The starting design is a 121-residue nanobody that rests its framework and CDR3 loop against a largely helical surface of its target, a 4Fe-4S ferredoxin-type domain-containing protein from Chloroflexota.

Target sequence: MSLRRLILTKTGQDVSRCRGCRLCDEEYSREQDIPLYSLIQLILMNDEEVLTSRTLWSDEVLRCARDACTRELDLEKILLVLREESIRRGLVKTEGHQ

Starting nanobody: QVQLVESGGGLVQAGGSLRLSCAASGRTYSILHAGWFRQAPGKEREFVAVVKLSTGSTDYAHSVKGRFTISRDNAKNTVYLQMNSLKPEDTAVYYCAVLVLIPSHIFEVYWGQGTQVTVSS

This is the structural model for those sequences.
């Protein structure tokens, strides 16, 4: 199952609706390795690198994510699904090897 | 950065075929994936197809699977969408898109200008 399909199935959200405004990156956190805009683009194009991103595990980013997108995307729900999938694939420990 | 030039759109009868092309120029060595999206009047932009340039692995929207085929010519930095058995509901502006890696883990999608596909009944 592609990442785009996974997010759609689990949250009802289609990331292809992103217009590229980048407003989700106005409050960038030191805890991020990938901007939220980039994370959306990785999902959109089915790039699994998103599942190893440190950004997924920032509580600061998660707390702000619900309101980060001015369009219909709830980035909080998307981040939670990506966390769940990263755990399911055994990828949560991979960041420690970088 | 990367410039995308789409071609091949036009008017076609239902049941017909079109082949879209997307030629990339600029920093094309940074392109990881290429794909097609579409937007019909009054609707949201939707995914159509994607190909990973390194492996040739593809993925398709359910609505086009079996009718559309994405392919690439890496030597020409060109991606194609072969559209067969076209239906009026395929009428849309089709956008080429590429995922690029910019240094320091910035991933960005670049979009073409779009090419109109109109399928008449």
């Amino acid at each position: 199952m592609s990442l785009r399909r996974l997010i759609l199935t689990k949250t009802g959200q289609d990331v292809s609706r992103c217009r590229g405004c980048r407003l989700c990156d106005e409050e960038y956190s030191r805890e991020q390795d990938i901007p939220l805009y980039s994370l959306i683009q990785l999902i959109l194009m089915n790039d699994e690198e998103v599942l190893t991103s440190r950004t997924l595990w920032s509580d600061e980013v998660l707390r702000c994510a619900r309101d980060a997108c001015t369009r219909e995307l709830d980035l909080e729900k998307i981040l939670l699904v990506l966390r769940e999938e990263s755990i399911r694939r055994g990828l949560v420990k991979t960041e420690g090897h970088q | 950065q990367v410039q995308l030039v789409e071609s091949g759109g036009g008017l076609v009868q239902a049941g017909g075929s079109l082949r879209l092309s997307c030629a990339a120029s600029g920093r094309t060595y940074s392109i990881l994936h290429a794909g097609w999206f579409r937007q019909a009047p009054g609707k949201e932009r939707e995914f159509v197809a994607v190909v990973k340039l390194s492996t040739g692995s593809t993925d398709y929207a359910h609505s086009v699977k079996g009718r559309f085929t994405i392919s690439r010519d890496n030597a020409k930095n060109t991606v194609y969408l072969q559209m067969n058995s076209l239906k009026p509901e395929d009428t849309a502006v089709y956008y080429c898109a590429v995922l690029v890696l910019i240094p320091s883990h910035i991933f960005e999608v670049y979009w073409g200008q779009g090419t109109q596909v109109t399928v008449s009944s």

Numbering runs sequentially along each chain, not by an antibody scheme. Every structure here, and every gain, loss or tie in binding, is computed rather than measured.

The binder's H33, F37, L99 and V109 surround target M45, and H33 also hydrogen-bonds to target D47. Binder F107 lies against target S38, L42 and E49, while binder E44 and E108 form salt bridges with target R17 and R22. Each mutant is built on the best design so far, the incumbent, and compared with it.

## Both ends of CDR3

Is A97S+F107L predicted to bind more strongly than the starting design? No, far more weakly. Binder A97 originally grazes target M45, and F107 supplies a broad ring against target L42 and its neighbours. The mutant has no reliable pose. Losing the ring may matter, but its effect cannot be separated from that of the polar serine.

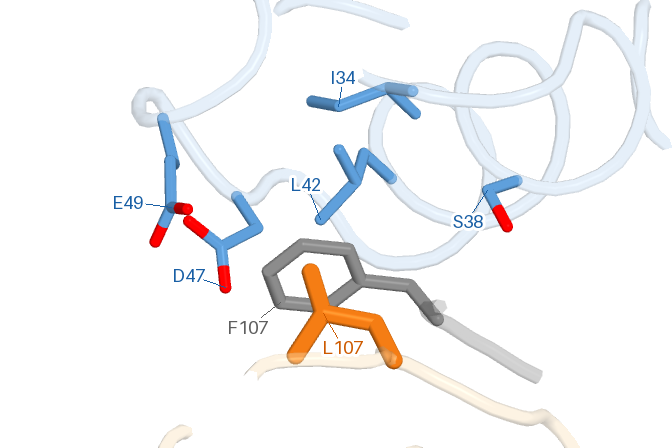
F107L is overlaid on the earlier pose near target S38, L42 and E49, with the old side chain gray, the new one orange and target residues blue. In every panel, a dashed line is a polar contact in that particular model; some don't hold up in repeat predictions, and the text doesn't count them.

## Around the target's methionine

Is H33F+A34K+V50I+A97I likely to harm binding? Yes, severely, and the mutant cannot be placed with confidence. Phenylalanine cannot make binder H33's hydrogen bond to target D47. The other edits enlarge side chains that only brush target M45, so crowding is also plausible.

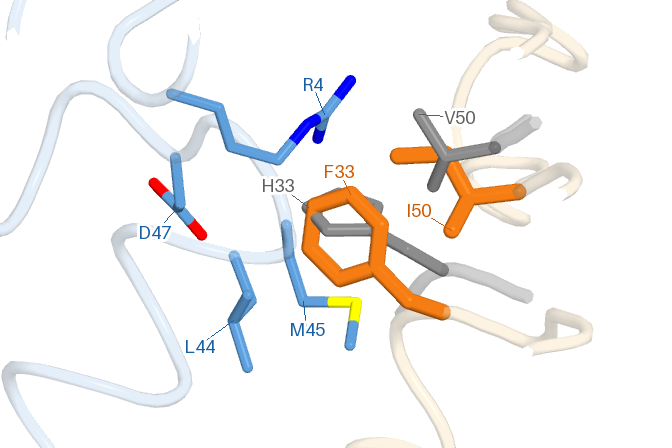
H33F and V50I are shown with target R4, L44, M45 and D47.

## Positions 59 and 98

Does D59G+V98F make predicted binding tighter, looser or the same? Much looser. Binder D59 lightly touches target S2 and R4, and V98 lightly touches target M45; neither replacement keeps a steady contact. Binder H33, E44 and F47 also lose their packing on target M45, R17 and R4 respectively. A flexible glycine or a bulky ring could be unsettling the binding face.

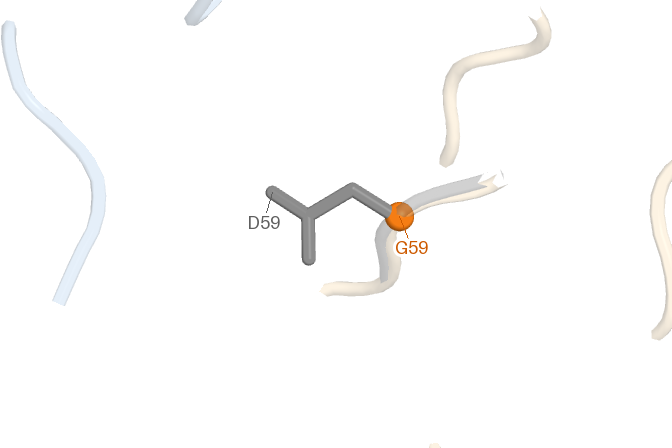
D59G is shown with the old binder overlaid on the new pose and no target residue close enough to draw.

## Asparagine in CDR1

Is any binding penalty expected from L32N? Yes, a clear one. Binder L32 only skims target D47, and asparagine makes no lasting contact. The pose shifts: binder K52 gains salt bridges to target D47 and E49, while binder E44 and V109 lose their packing on target R17 and Q41. The leucine may help position CDR1.

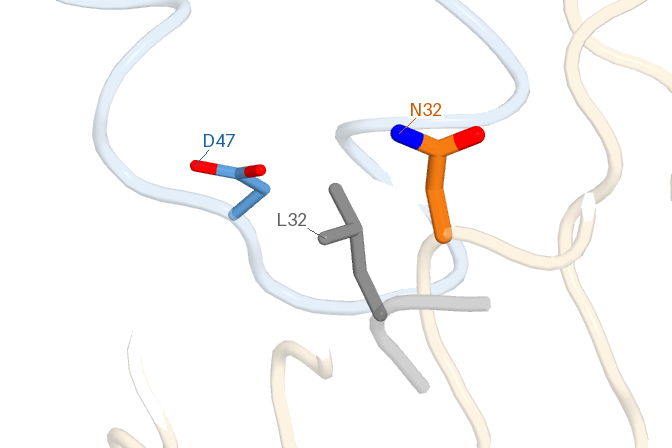
L32N is shown beside target D47.

## Isoleucine at 109

Is V109I a stronger predicted binder than the incumbent? No, about equivalent. Like valine, isoleucine sits against target Q41, L44 and M45, but binder F37 and W111 no longer pack on target L44. The extra carbon seems to rearrange the packing without improving it.

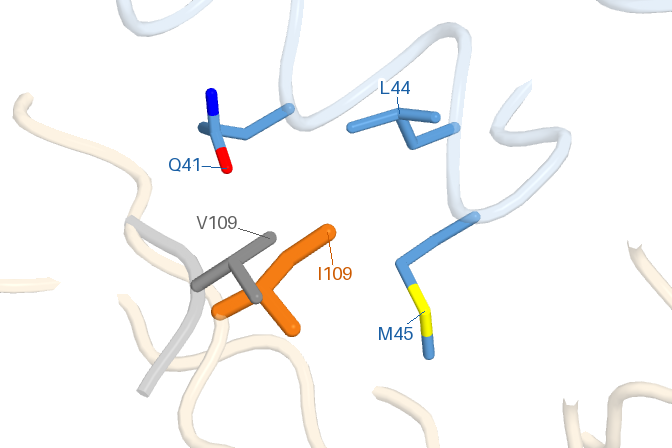
V109I is shown with target Q41, L44 and M45.

## Exchanging hydrophobic side chains

Is V50F+A97L+I106F+F107L likely to hurt binding? Yes, badly, with no dependable pose. Binder V50 and A97 grow where they had just reached target M45, I106 grows near target S38, and F107 gives up its ring against target L42. Every replacement is hydrophobic, so shape is the likely problem, though no single edit can be blamed.

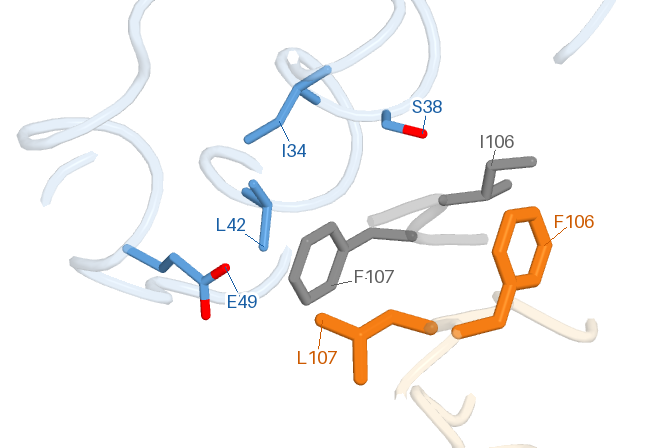
F107L and I106F are overlaid on the earlier pose near target I34, S38, L42 and E49.

## Threonine at 109

What is the predicted verdict on V109T: tighter, looser or the same? Tighter, and it becomes the incumbent. Valine's packing on target Q41, L44 and M45 gives way to a hydrogen bond to Q41, and binder E44 gains a salt bridge to target R19. Threonine has roughly valine's shape but carries a hydroxyl. Since isoleucine brought no gain, a polar partner for the glutamine appears more useful than added bulk.

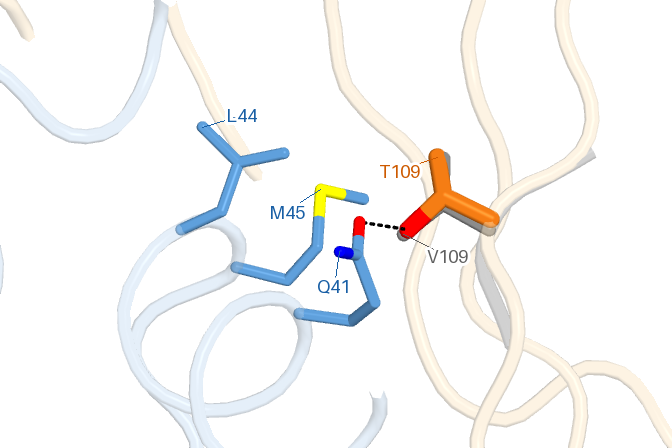
V109T is shown with target Q41, L44 and M45.

## Rings in the three loops

Does L32Y+V50Y+F107H+E108Y carry a predicted binding penalty? Yes, a heavy one, and no convincing pose emerges. In the incumbent, binder V50 packs on target M45, F107 covers target I34, S38 and L42, and E108 pairs with target R22. The edits remove that charge pair, make the ring at 107 more polar and add bulk at 32 and 50. Any of these could contribute.

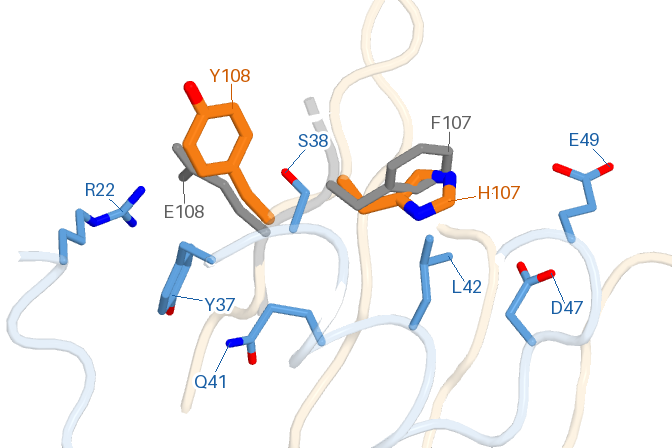
F107H and E108Y are overlaid on the earlier pose near target R22, Y37, S38 and L42.

## Positions 34 and 107

Is A34G+F107Y modelled to bind more strongly than the incumbent? Yes, and both edits are carried forward. Tyrosine retains phenylalanine's packing on target I34, S38 and L42, along with the backbone hydrogen bond to S38. Glycine, like alanine, only brushes target M45, while binder L99 gains packing on target L42. The surfaces may settle together better, but neither edit can take the credit alone.

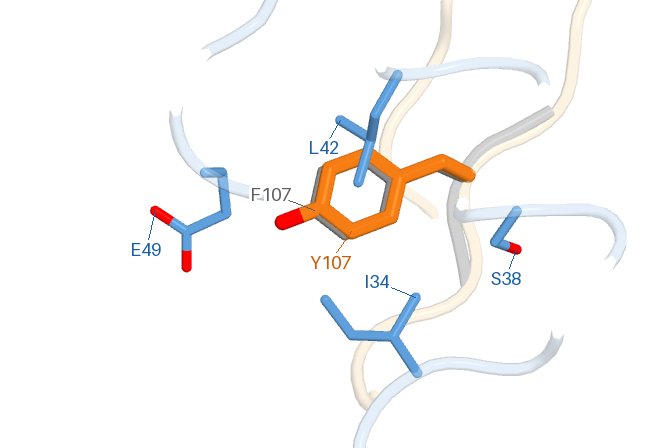
F107Y is shown with target I34, S38, L42 and E49.

## Arginine at 106

Is I106R likely to be harmful to binding? No, it is likely neutral, and the incumbent stays. Binder I106 is at the fringe of target P35 and S38. Arginine's longer chain packs on P35, and binder E108 gains a hydrogen bond to target Y37, yet these additions bring no clear predicted benefit.

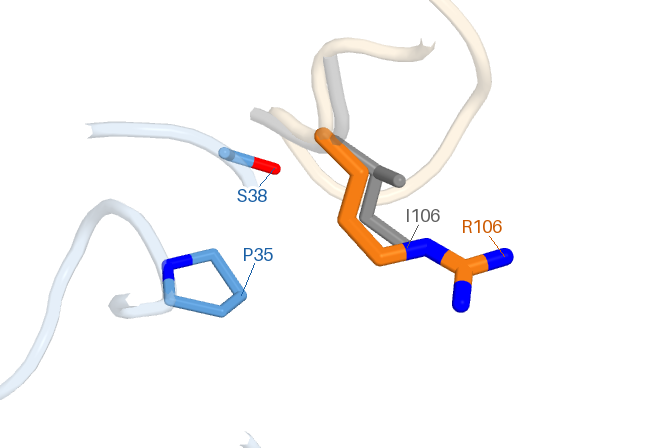
I106R is shown with target P35 and S38.

## Lysine at 107

Tighter, looser or the same: what is predicted for Y107K? Far looser. Lysine keeps contact with target I34 and gains a salt bridge to target E49 and a backbone hydrogen bond to target D33, but it gives up target S38 and L42. The pose moves, pulling binder H33 and V50 off target M45 and binder F47 off target R4. The new charge pair apparently cannot replace a ring that seats the loop.

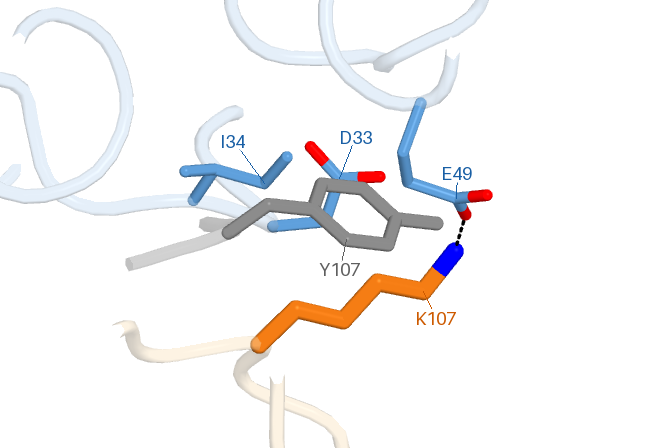
Y107K is shown near target D33, I34 and E49, with the old binder overlaid on the new pose.

## Size and charge together

Is a binding penalty expected from G34Y+L99T+S104E+E108K? Yes, a large one, and the pose is unresolved. Tyrosine adds bulk beside target M45, and threonine shortens the side chain that packs on target Q41, L42 and M45. Glutamate is introduced near target D33, and lysine replaces the acidic partner of target R22. Poor fit and repulsion are both plausible.

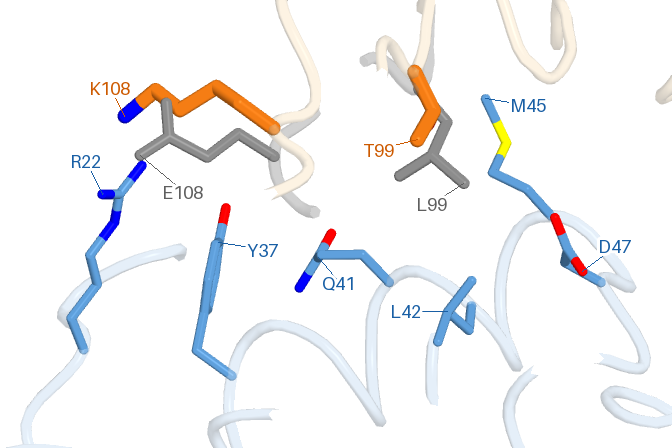
L99T and E108K are overlaid on the earlier pose near target R22, Q41, L42 and M45.

## Alanine in CDR1

Is L32A predicted to be a stronger binder than the incumbent? No, weaker. The faint contact with target D47 disappears, and binder Y107 trades packing on target I34 for packing and a hydrogen bond with target E49. Alanine and asparagine both fall short here, suggesting that leucine's hydrophobic bulk supports the binder's loops.

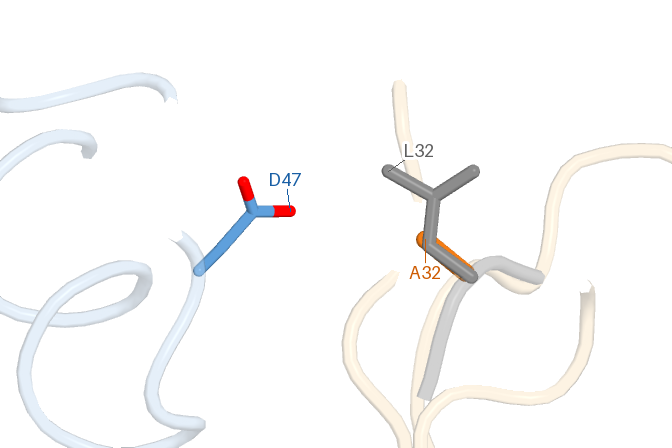
L32A is shown beside target D47.

## Glutamate at 99

Is L99E likely to damage binding? Yes, greatly. Binder L99 packs on target Q41, L42 and M45. Glutamate keeps M45 but leaves the other two, and its negative charge lands close to target D47. Repulsion and lost hydrophobic packing probably act together.

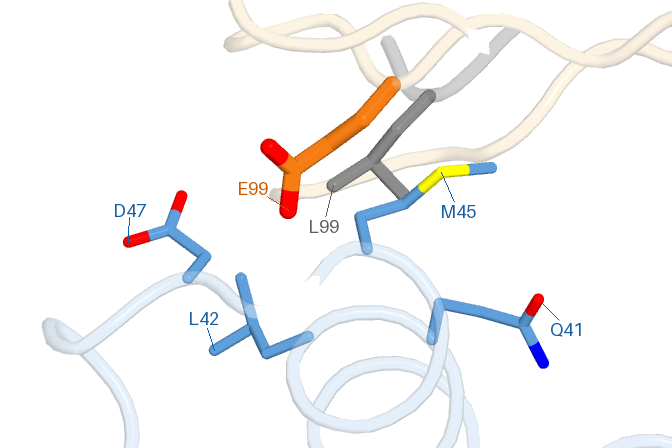
L99E is shown with target Q41, L42, M45 and D47.

## Isoleucine in CDR2

Does V50I leave predicted binding tighter, looser or the same? About the same, so valine stays. Both side chains pack on target M45, while binder L99 exchanges contact with target L42 for target D47. There seems to be room for an extra carbon, which suggests that V50I alone did not cause the loss with H33F+A34K+V50I+A97I.

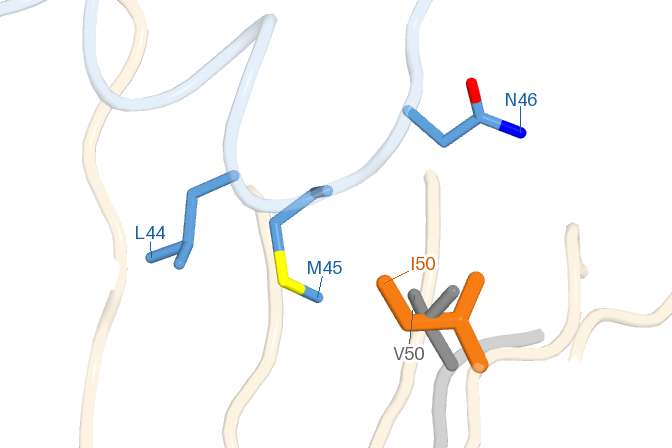
V50I is shown with target L44, M45 and N46.

## Lysine at 33

Is there any predicted binding penalty from H33K? Yes, a clear one. Lysine still lies against target M45 and D47, but it hydrogen-bonds to the backbone of target N46 instead of to D47. Binder V50 and L99 lose their packing on target M45 and L42, and binder E44 approaches the like-charged target D14. Histidine's compact ring may suit this site better than a flexible positive chain.

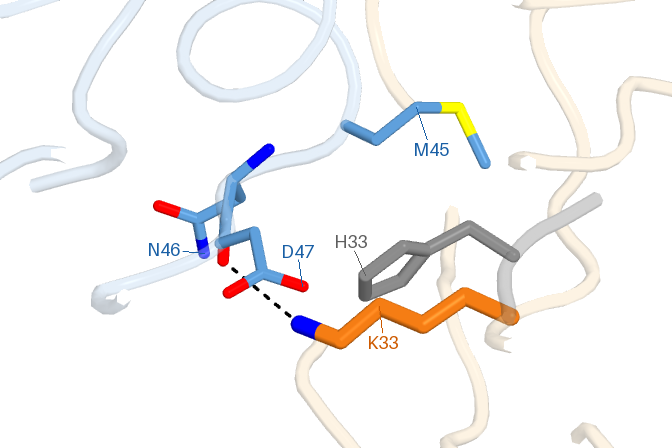
H33K is shown with target M45, N46 and D47.

## The middle of CDR3

Is L101R+S104P+H105G+I106R a stronger predicted binder than the incumbent? Yes, and it takes over. Binder R106 packs on target P35 and forms a salt bridge with target D25, while binder E108 gains packing and a hydrogen bond with target Y37. Neither R101 nor P104 holds a steady target contact, and G105 only grazes target I34, where histidine had packed. I106R alone was neutral and lacked the D25 bridge, so proline and glycine may reshape the loop to bring it within reach. Their separate roles are untested.

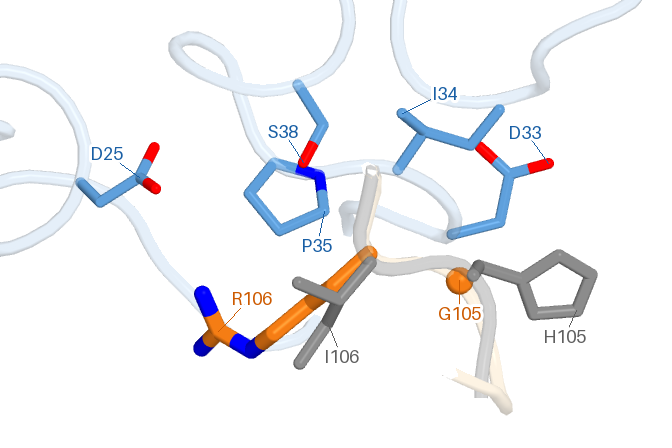
H105G and I106R are shown with target D25, D33, I34, P35 and S38.

## What the target asks of a binder

The best design carries A34G+L101R+S104P+H105G+I106R+F107Y+V109T. It is predicted to bind far better than the start, with a confidently modelled interface.

Final nanobody: QVQLVESGGGLVQAGGSLRLSCAASGRTYSILHGGWFRQAPGKEREFVAVVKLSTGSTDYAHSVKGRFTISRDNAKNTVYLQMNSLKPEDTAVYYCAVLVRIPPGRYETYWGQGTQVTVSS

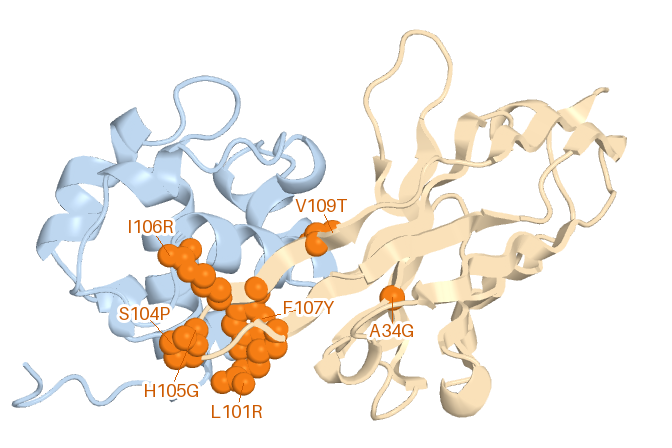
The final complex shows the target in pale blue, the binder in pale orange and the side chains that differ from the start as orange spheres.

The predictions favor close, largely hydrophobic packing around target L42, L44 and M45, supplied by binder F37, V50, L99, Y107 and W111. Binder position 99 suits leucine, 50 accepts valine or isoleucine, and 107 does best with an aromatic ring spanning target I34, S38 and L42. Leucine is also preferred at binder position 32, despite its slight contact.

Around that core, they favor well-placed polar partners: binder H33 for target D47, T109 for target Q41, E108 for target R22 and Y37, and R106 for target D25 when accompanied by the other CDR3 edits.

They disfavor an acid at binder position 99, lysine at 33 or 107, and alanine or asparagine at 32. Large side chains at 34, 50, 97 and 98 deserve caution, though they appear only in combined edits. A new salt bridge is unlikely to pay if the binder must give up its packing to make it.